Scientist: The target is 5-carboxymethyl-2-hydroxymuconate isomerase from Alphaproteobacteria: MPHLSIQYSPQLDQSHDIKALCEQLGEVMVETGVFPRAGVRVRAFPAHHEFVADGHPDNAFVAMQAFVGAGRSLEDKQGAGSAIYAVAEAFFSDRLAGGHFLLSFEIFENDPALSWKRNTILPRLKVEAEPR

The starting design is a 93-residue minibinder: SSERRDRFILVYLKAMIRTLESPPHSRRPLRGGPPDPDEFLRRLRRAMRRGSEEDLRELLLEVARFRNPRDKQRVIRRLRRLVRRVRRRLERQ

Computed backbone of the complex, before any changes:
Amino acid sequence: MPHLSIQYSPQLDQSHDIKALCEQLGEVMVETGVFPRAGVRVRAFPAHHEFVADGHPDNAFVAMQAFVGAGRSLEDKQGAGSAIYAVAEAFFSDRLAGGHFLLSFEIFENDPALSWKRNTILPRLKVEAEPR
Amino acid sequence: SSERRDRFILVYLKAMIRTLESPPHSRRPLRGGPPDPDEFLRRLRRAMRRGSEEDLRELLLEVARFRNPRDKQRVIRRLRRLVRRVRRRLERQ
């Protein structure tokens, strides 16, 4: 089940709707067709303490990591990753136009022998989609 | 893989619509000014015809620079028509 973790400079809460970012990224993950909706999770954590590059007080960062299960081709992961990153780029296009912003994104593949999960959302969604 | 290409085209079109429908995050002046909607739409049609994900990504970045509400609504209307067309194409596959 895929999930996206975001760490970011807390100053961005003054200028950007990070909840909307999470919602938009969750939708793009589903729309790629690579990640089923029932497992998709996106969350963001403001950095309590940070240092960015030269320490300039205007510097801010957003770091994103996707954790995905095995079995997807490299092509599928690259295509989904490009779309996810492009949405984040568009979201922060104002900050990317300046000289005080770092945006990054990586995809990590889980070892199935080291992954445990139980999902009660998936069976609920199946029941709700059934015709009466 | 025309089905995969159409799926990614659809992802980018929907992302452009969501970006245009979002309130602007900043009031700062844009470098180079806002995009011309006619030129944007011409480039979008070319990118879709070529199946160029790189060009679609660049256009998504540019769509965030629209400020004029009339321009935004015009582009949103055209994007919604394109979404319907691509969806119909995918349904035939």

Where do they meet?

Colleague: Binder helices 1 and 3 and a loop cover a mostly helical site, where the target's Gly79, Ala83, Ala86, Val87 and Ala90 are bordered by acidic residues. The structures and binding changes are all computed predictions, unconfirmed by measurement.

Scientist: Taking the best design so far as the parent each time, should A64V be avoided?

Colleague: No, it boosts predicted binding and is kept. In helix 3, alanine only grazes the target's Ala90 and Ser93, while valine rests against both, probably burying more nonpolar surface.

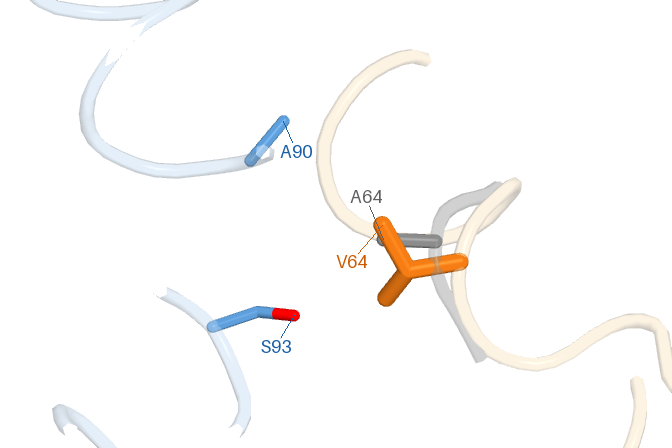
A64V beside target Ala90 and Ser93, with the old side chain gray, the new one orange and target residues blue. The close-ups each come from a single predicted structure, whose polar contacts are dashed; the text counts only contacts that most of the models share.

Scientist: If we introduce S26G, should we expect improvement?

Colleague: No, expect no meaningful change, so the parent stays. This loop position largely loses touch with target Asp94, a contact that seems dispensable.

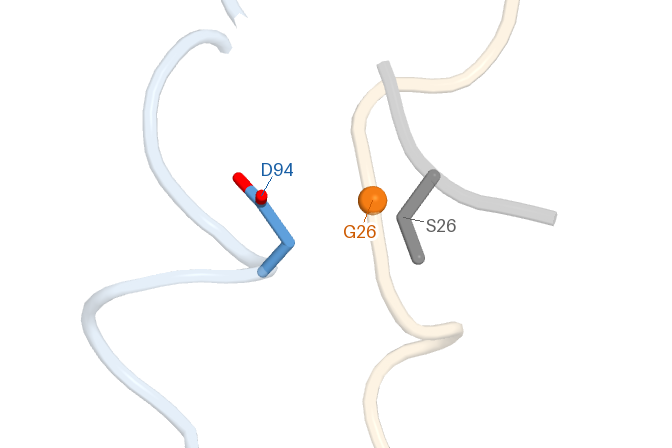
S26G beside target Asp94.

Scientist: Does the E53Q variant lose affinity?

Colleague: No, it gains predicted affinity and becomes the parent. Both side chains only brush target Gly79, Ser82 and Ala83 from helix 3, so those contacts don't explain it. Removing a negative charge may suit this acidic site.

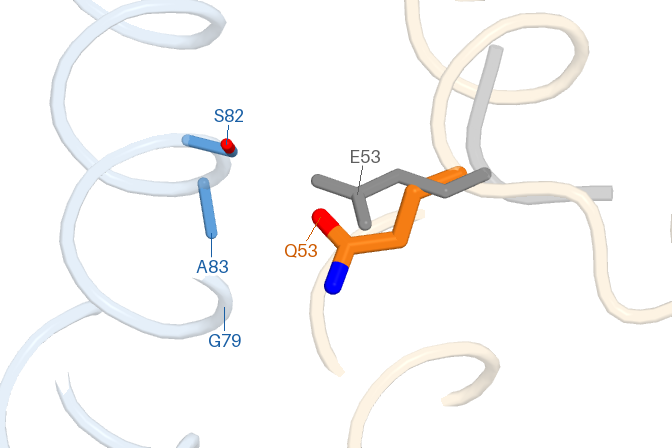
E53Q beside target Gly79, Ser82 and Ala83.

Scientist: After R18N+Q53V, does binding go down?

Colleague: No, it is predicted to stay level, and neither mutation is kept. In helix 1, Arg18's salt bridges to target Glu27 and Glu31 give way to a hydrogen bond with Glu27. The binder's Val53 makes no lasting contact. The two effects could be small or could cancel.

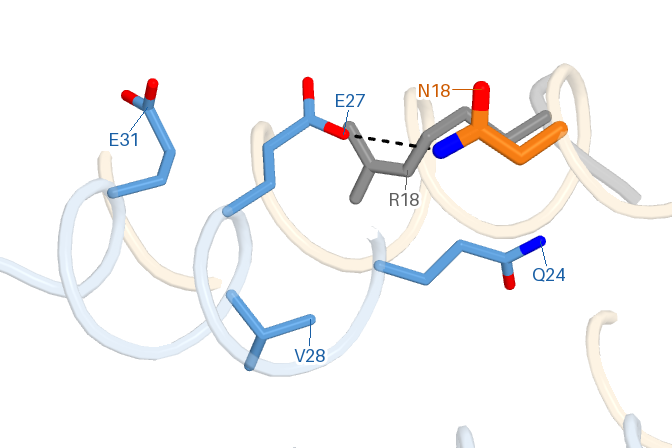
R18N beside target Gln24, Glu27, Val28 and Glu31.

Scientist: Should A15W+S22N be avoided?

Colleague: Yes, predicted binding drops. In helix 1, Ala15 just reaches target Val87, whereas tryptophan presses against Gln24, Glu27, Val28 and Val87. Loop position 22 loses its faint contact with target Gln24, and binder Arg18 its bridge to Glu31. Tryptophan may crowd the interface, but its effect isn't isolated.

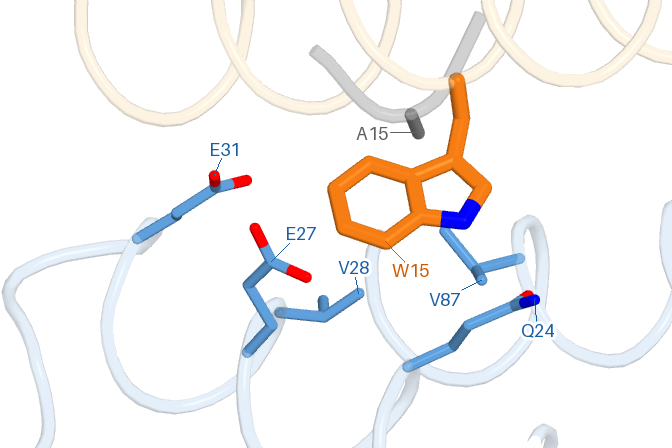
A15W beside target Gln24, Glu27, Val28, Glu31 and Val87.

Scientist: Should we expect R4I+R18M to improve the binder?

Colleague: No, expect a decline. In helix 1, Arg4 forms salt bridges with target Glu75 and Asp76, and Arg18 with Glu27 and Glu31. Isoleucine only grazes Asp76, while methionine lies against Gln24 and Glu27. Losing charge pairing at both positions is the likely cost.

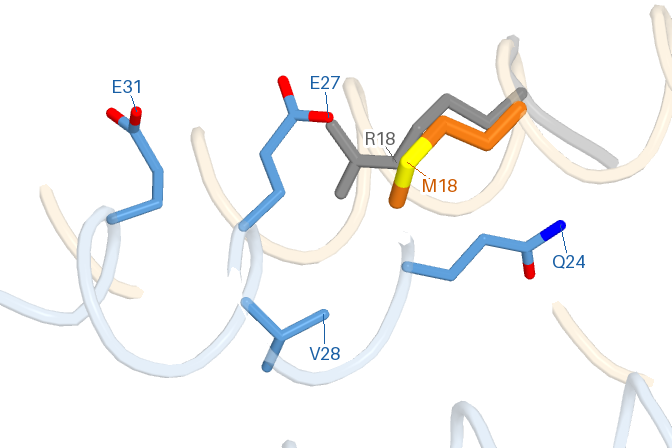
R18M beside target Gln24, Glu27, Val28 and Glu31.

Scientist: Does S26G lose affinity now that the parent carries E53Q?

Colleague: No, predicted affinity is preserved, although glycine lets go of target Asp94. With nothing gained, serine stays.

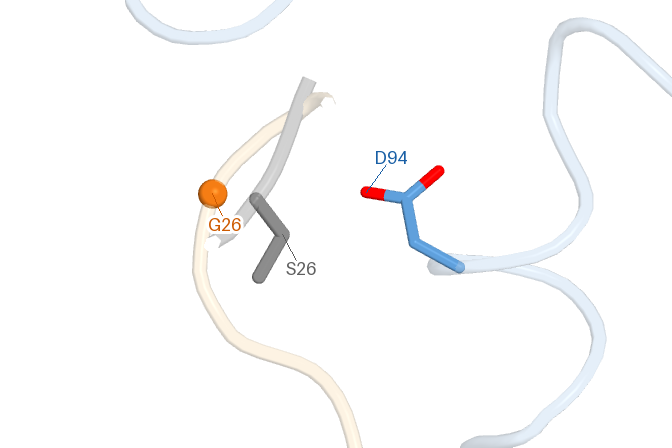
S26G beside target Asp94.

Scientist: After F8H, does binding go down?

Colleague: Yes, it is predicted to fall. In helix 1, Phe8 covers target Thr32, Gly79 and Ala80, and histidine retains only Gly79. The smaller, more polar ring probably fills this patch less well.

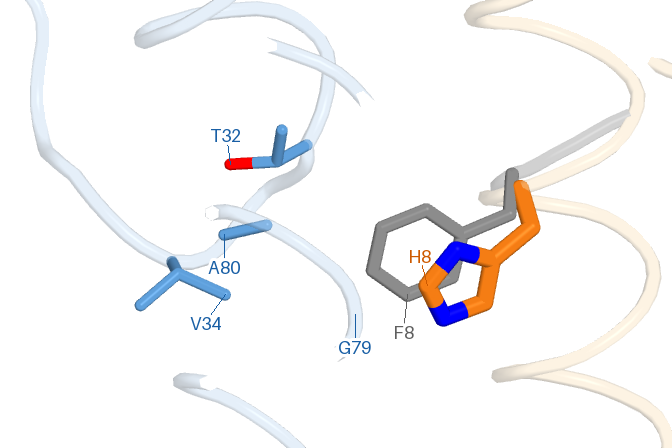
F8H beside target Thr32, Val34, Gly79 and Ala80.

Scientist: Should R4M+L60M be avoided?

Colleague: Yes, modelled binding drops. The binder's Met4 touches target Asp76 but cannot form arginine's salt bridges. In helix 3, Leu60 nestles among target Ala86, Val87 and Ala90, while methionine keeps only Ala90. Lost charge, poorer fit or both could be responsible.

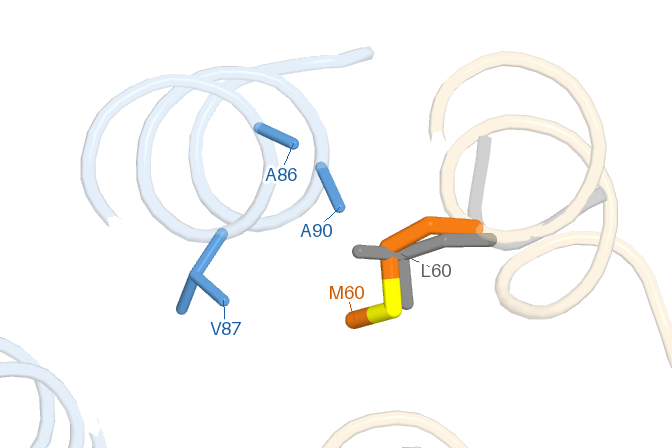
L60M beside target Ala86, Val87 and Ala90.

Scientist: If we introduce L30S, should the binder improve?

Colleague: No, expect no meaningful change, and the parent stays. The loop's leucine leans on target Ser93 and Asp94, and serine holds neither. A nonpolar contact with this polar edge apparently adds little.

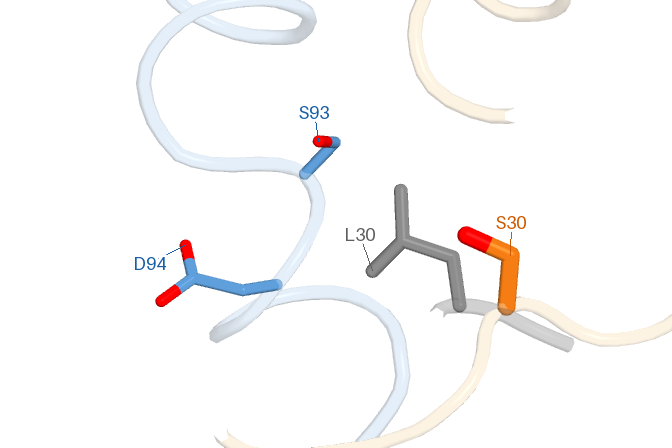
L30S beside target Ser93 and Asp94.

Scientist: Does the K14E variant lose affinity?

Colleague: No, computed affinity is preserved, though the mutation isn't kept. Lys14 in helix 1 lies against target Glu31, while glutamate has no stable contact. It may escape repulsion by pointing toward solvent.

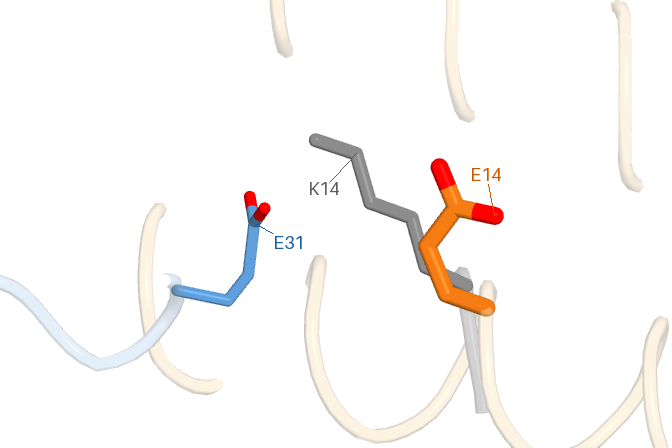
K14E beside target Glu31.

Scientist: After A15I+L60E, does binding go down?

Colleague: Yes, predicted binding falls sharply. The complex can't be modelled reliably, so the new contacts are unknown. Glutamate would put a charge where leucine meets the target's nonpolar Ala86, Val87 and Ala90, which is plausibly costly. Isoleucine's added bulk near Val87 may also contribute.

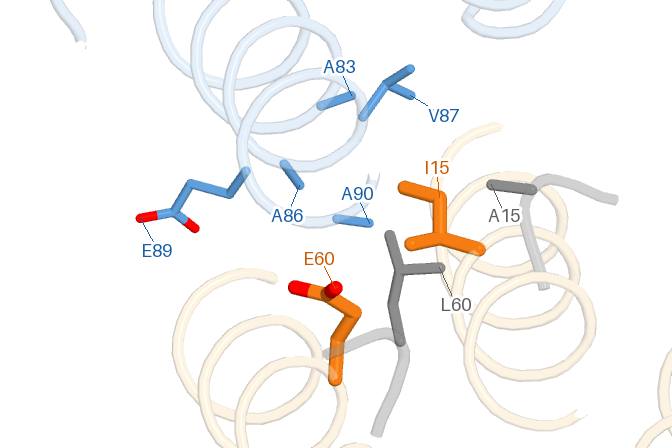
A15I+L60E beside target Ala83, Ala86, Val87, Glu89 and Ala90.

Scientist: Should R57M be avoided?

Colleague: Yes, predicted binding drops steeply. Arg57 in helix 3 lies over target Ala86 and forms a salt bridge with Glu89. Methionine touches Ala86 and Ser82 but loses the bridge, suggesting that packing cannot replace the charged tip.

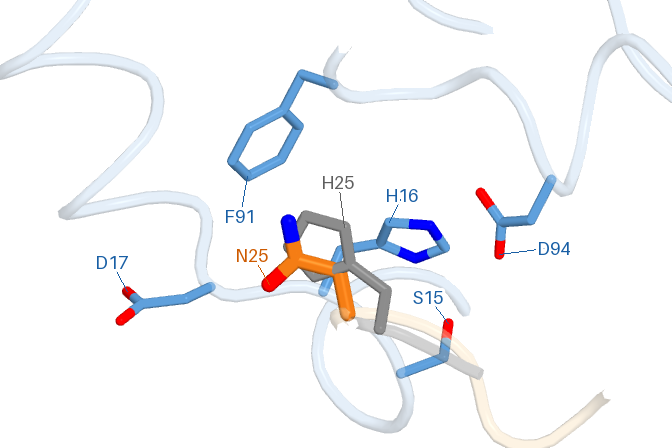
H25N beside target Ser15, His16, Asp17, Phe91 and Asp94.

Scientist: Taken on its own, from the same parent and just before R57M in the sequence of variants, should H25N improve the binder?

Colleague: No, expect no meaningful change, so histidine stays. Both loop residues sit against target His16 and Phe91. Asparagine loses the hydrogen bond to Phe91's backbone, which seems to matter much less than the salt bridge lost with R57M.

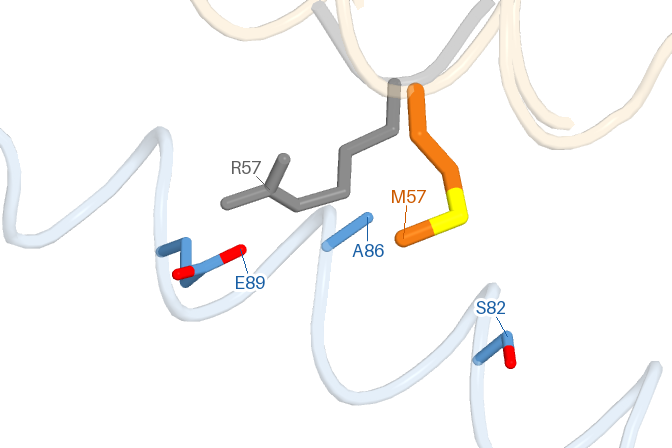
R57M beside target Ser82, Ala86 and Glu89.

Scientist: Does the R57H variant lose affinity?

Colleague: Yes, predicted affinity is lost, though less than with methionine. Histidine keeps the contact with target Ala86 and replaces the Glu89 salt bridge with a hydrogen bond, probably a partial substitute.

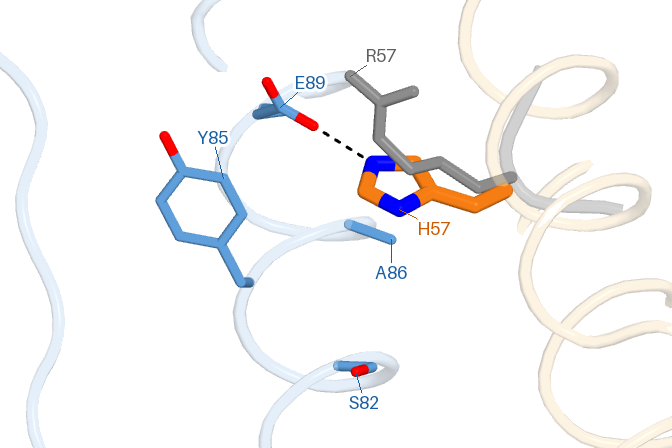
R57H beside target Ser82, Tyr85, Ala86 and Glu89.

Scientist: After F8Y+L10I, does binding go down?

Colleague: No, it is predicted to rise, and this variant becomes the parent. Tyrosine keeps the ring against target Thr32 and Gly79, and trades packing against Ala80 for a hydrogen bond to its backbone. Also in helix 1, Ile10 reaches target Glu31, where leucine has no stable contact. Binder Arg4 shifts from target Glu75 toward Thr32, Gly33 and Val34. Neither mutation can take the credit alone.

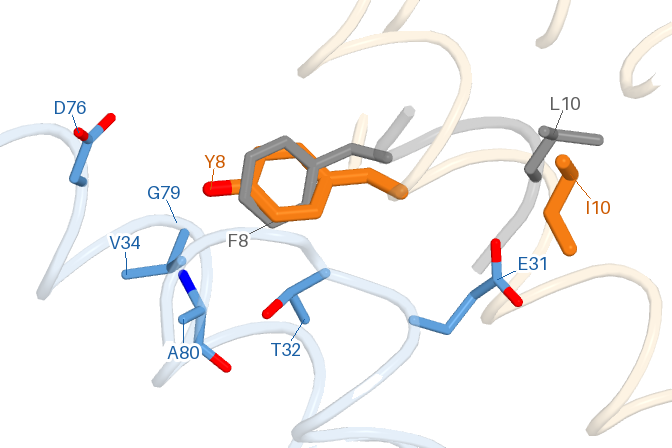
F8Y+L10I beside target Glu31, Thr32, Val34, Asp76, Gly79 and Ala80.

Scientist: Should Y12L+R87S be avoided?

Colleague: Yes, predicted binding drops greatly. Tyr12 in helix 1 spans target Ala83 and Ala86, while leucine reaches only Ala83. In binder helix 4, serine removes Arg87's salt bridge to target Glu31. Either loss could dominate.

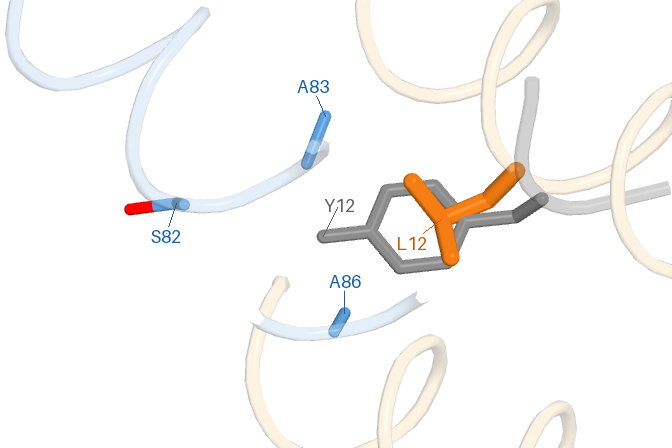
Y12L beside target Ser82, Ala83 and Ala86.

Scientist: Which design is best overall?

Colleague: The one carrying F8Y+L10I+E53Q+A64V, predicted to bind far better than the start: SSERRDRYIIVYLKAMIRTLESPPHSRRPLRGGPPDPDEFLRRLRRAMRRGSQEDLRELLLEVVRFRNPRDKQRVIRRLRRLVRRVRRRLERQ

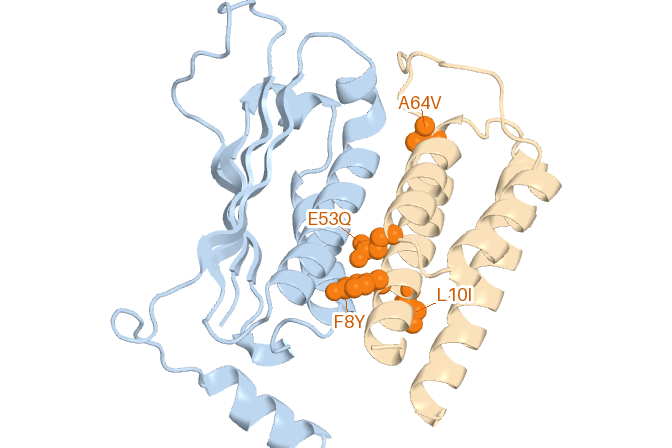
The final complex, with the target pale blue, the binder pale orange and side chains that differ from the start as orange spheres.

Scientist: What does this target want from a binder?

Colleague: The predictions favor close nonpolar packing ringed by positive charge. On the binder, that means a large aromatic at position 8, with tyrosine alongside Ile10 doing best, and arginine at 57 facing target Glu89. They prefer glutamine to glutamate at 53 and valine to alanine at 64, although Val64 isn't a stable contact in the final model.

Binder Arg4, Tyr12, Leu60, Arg87 and a small residue at 15 also look worth keeping, but that evidence comes from paired mutations. Positions 14, 25, 26 and 30 tolerate the substitutions tried. The predictions argue against histidine at 8, removing the charge at 57 and, less certainly, adding bulk at 15 or an acid at 60.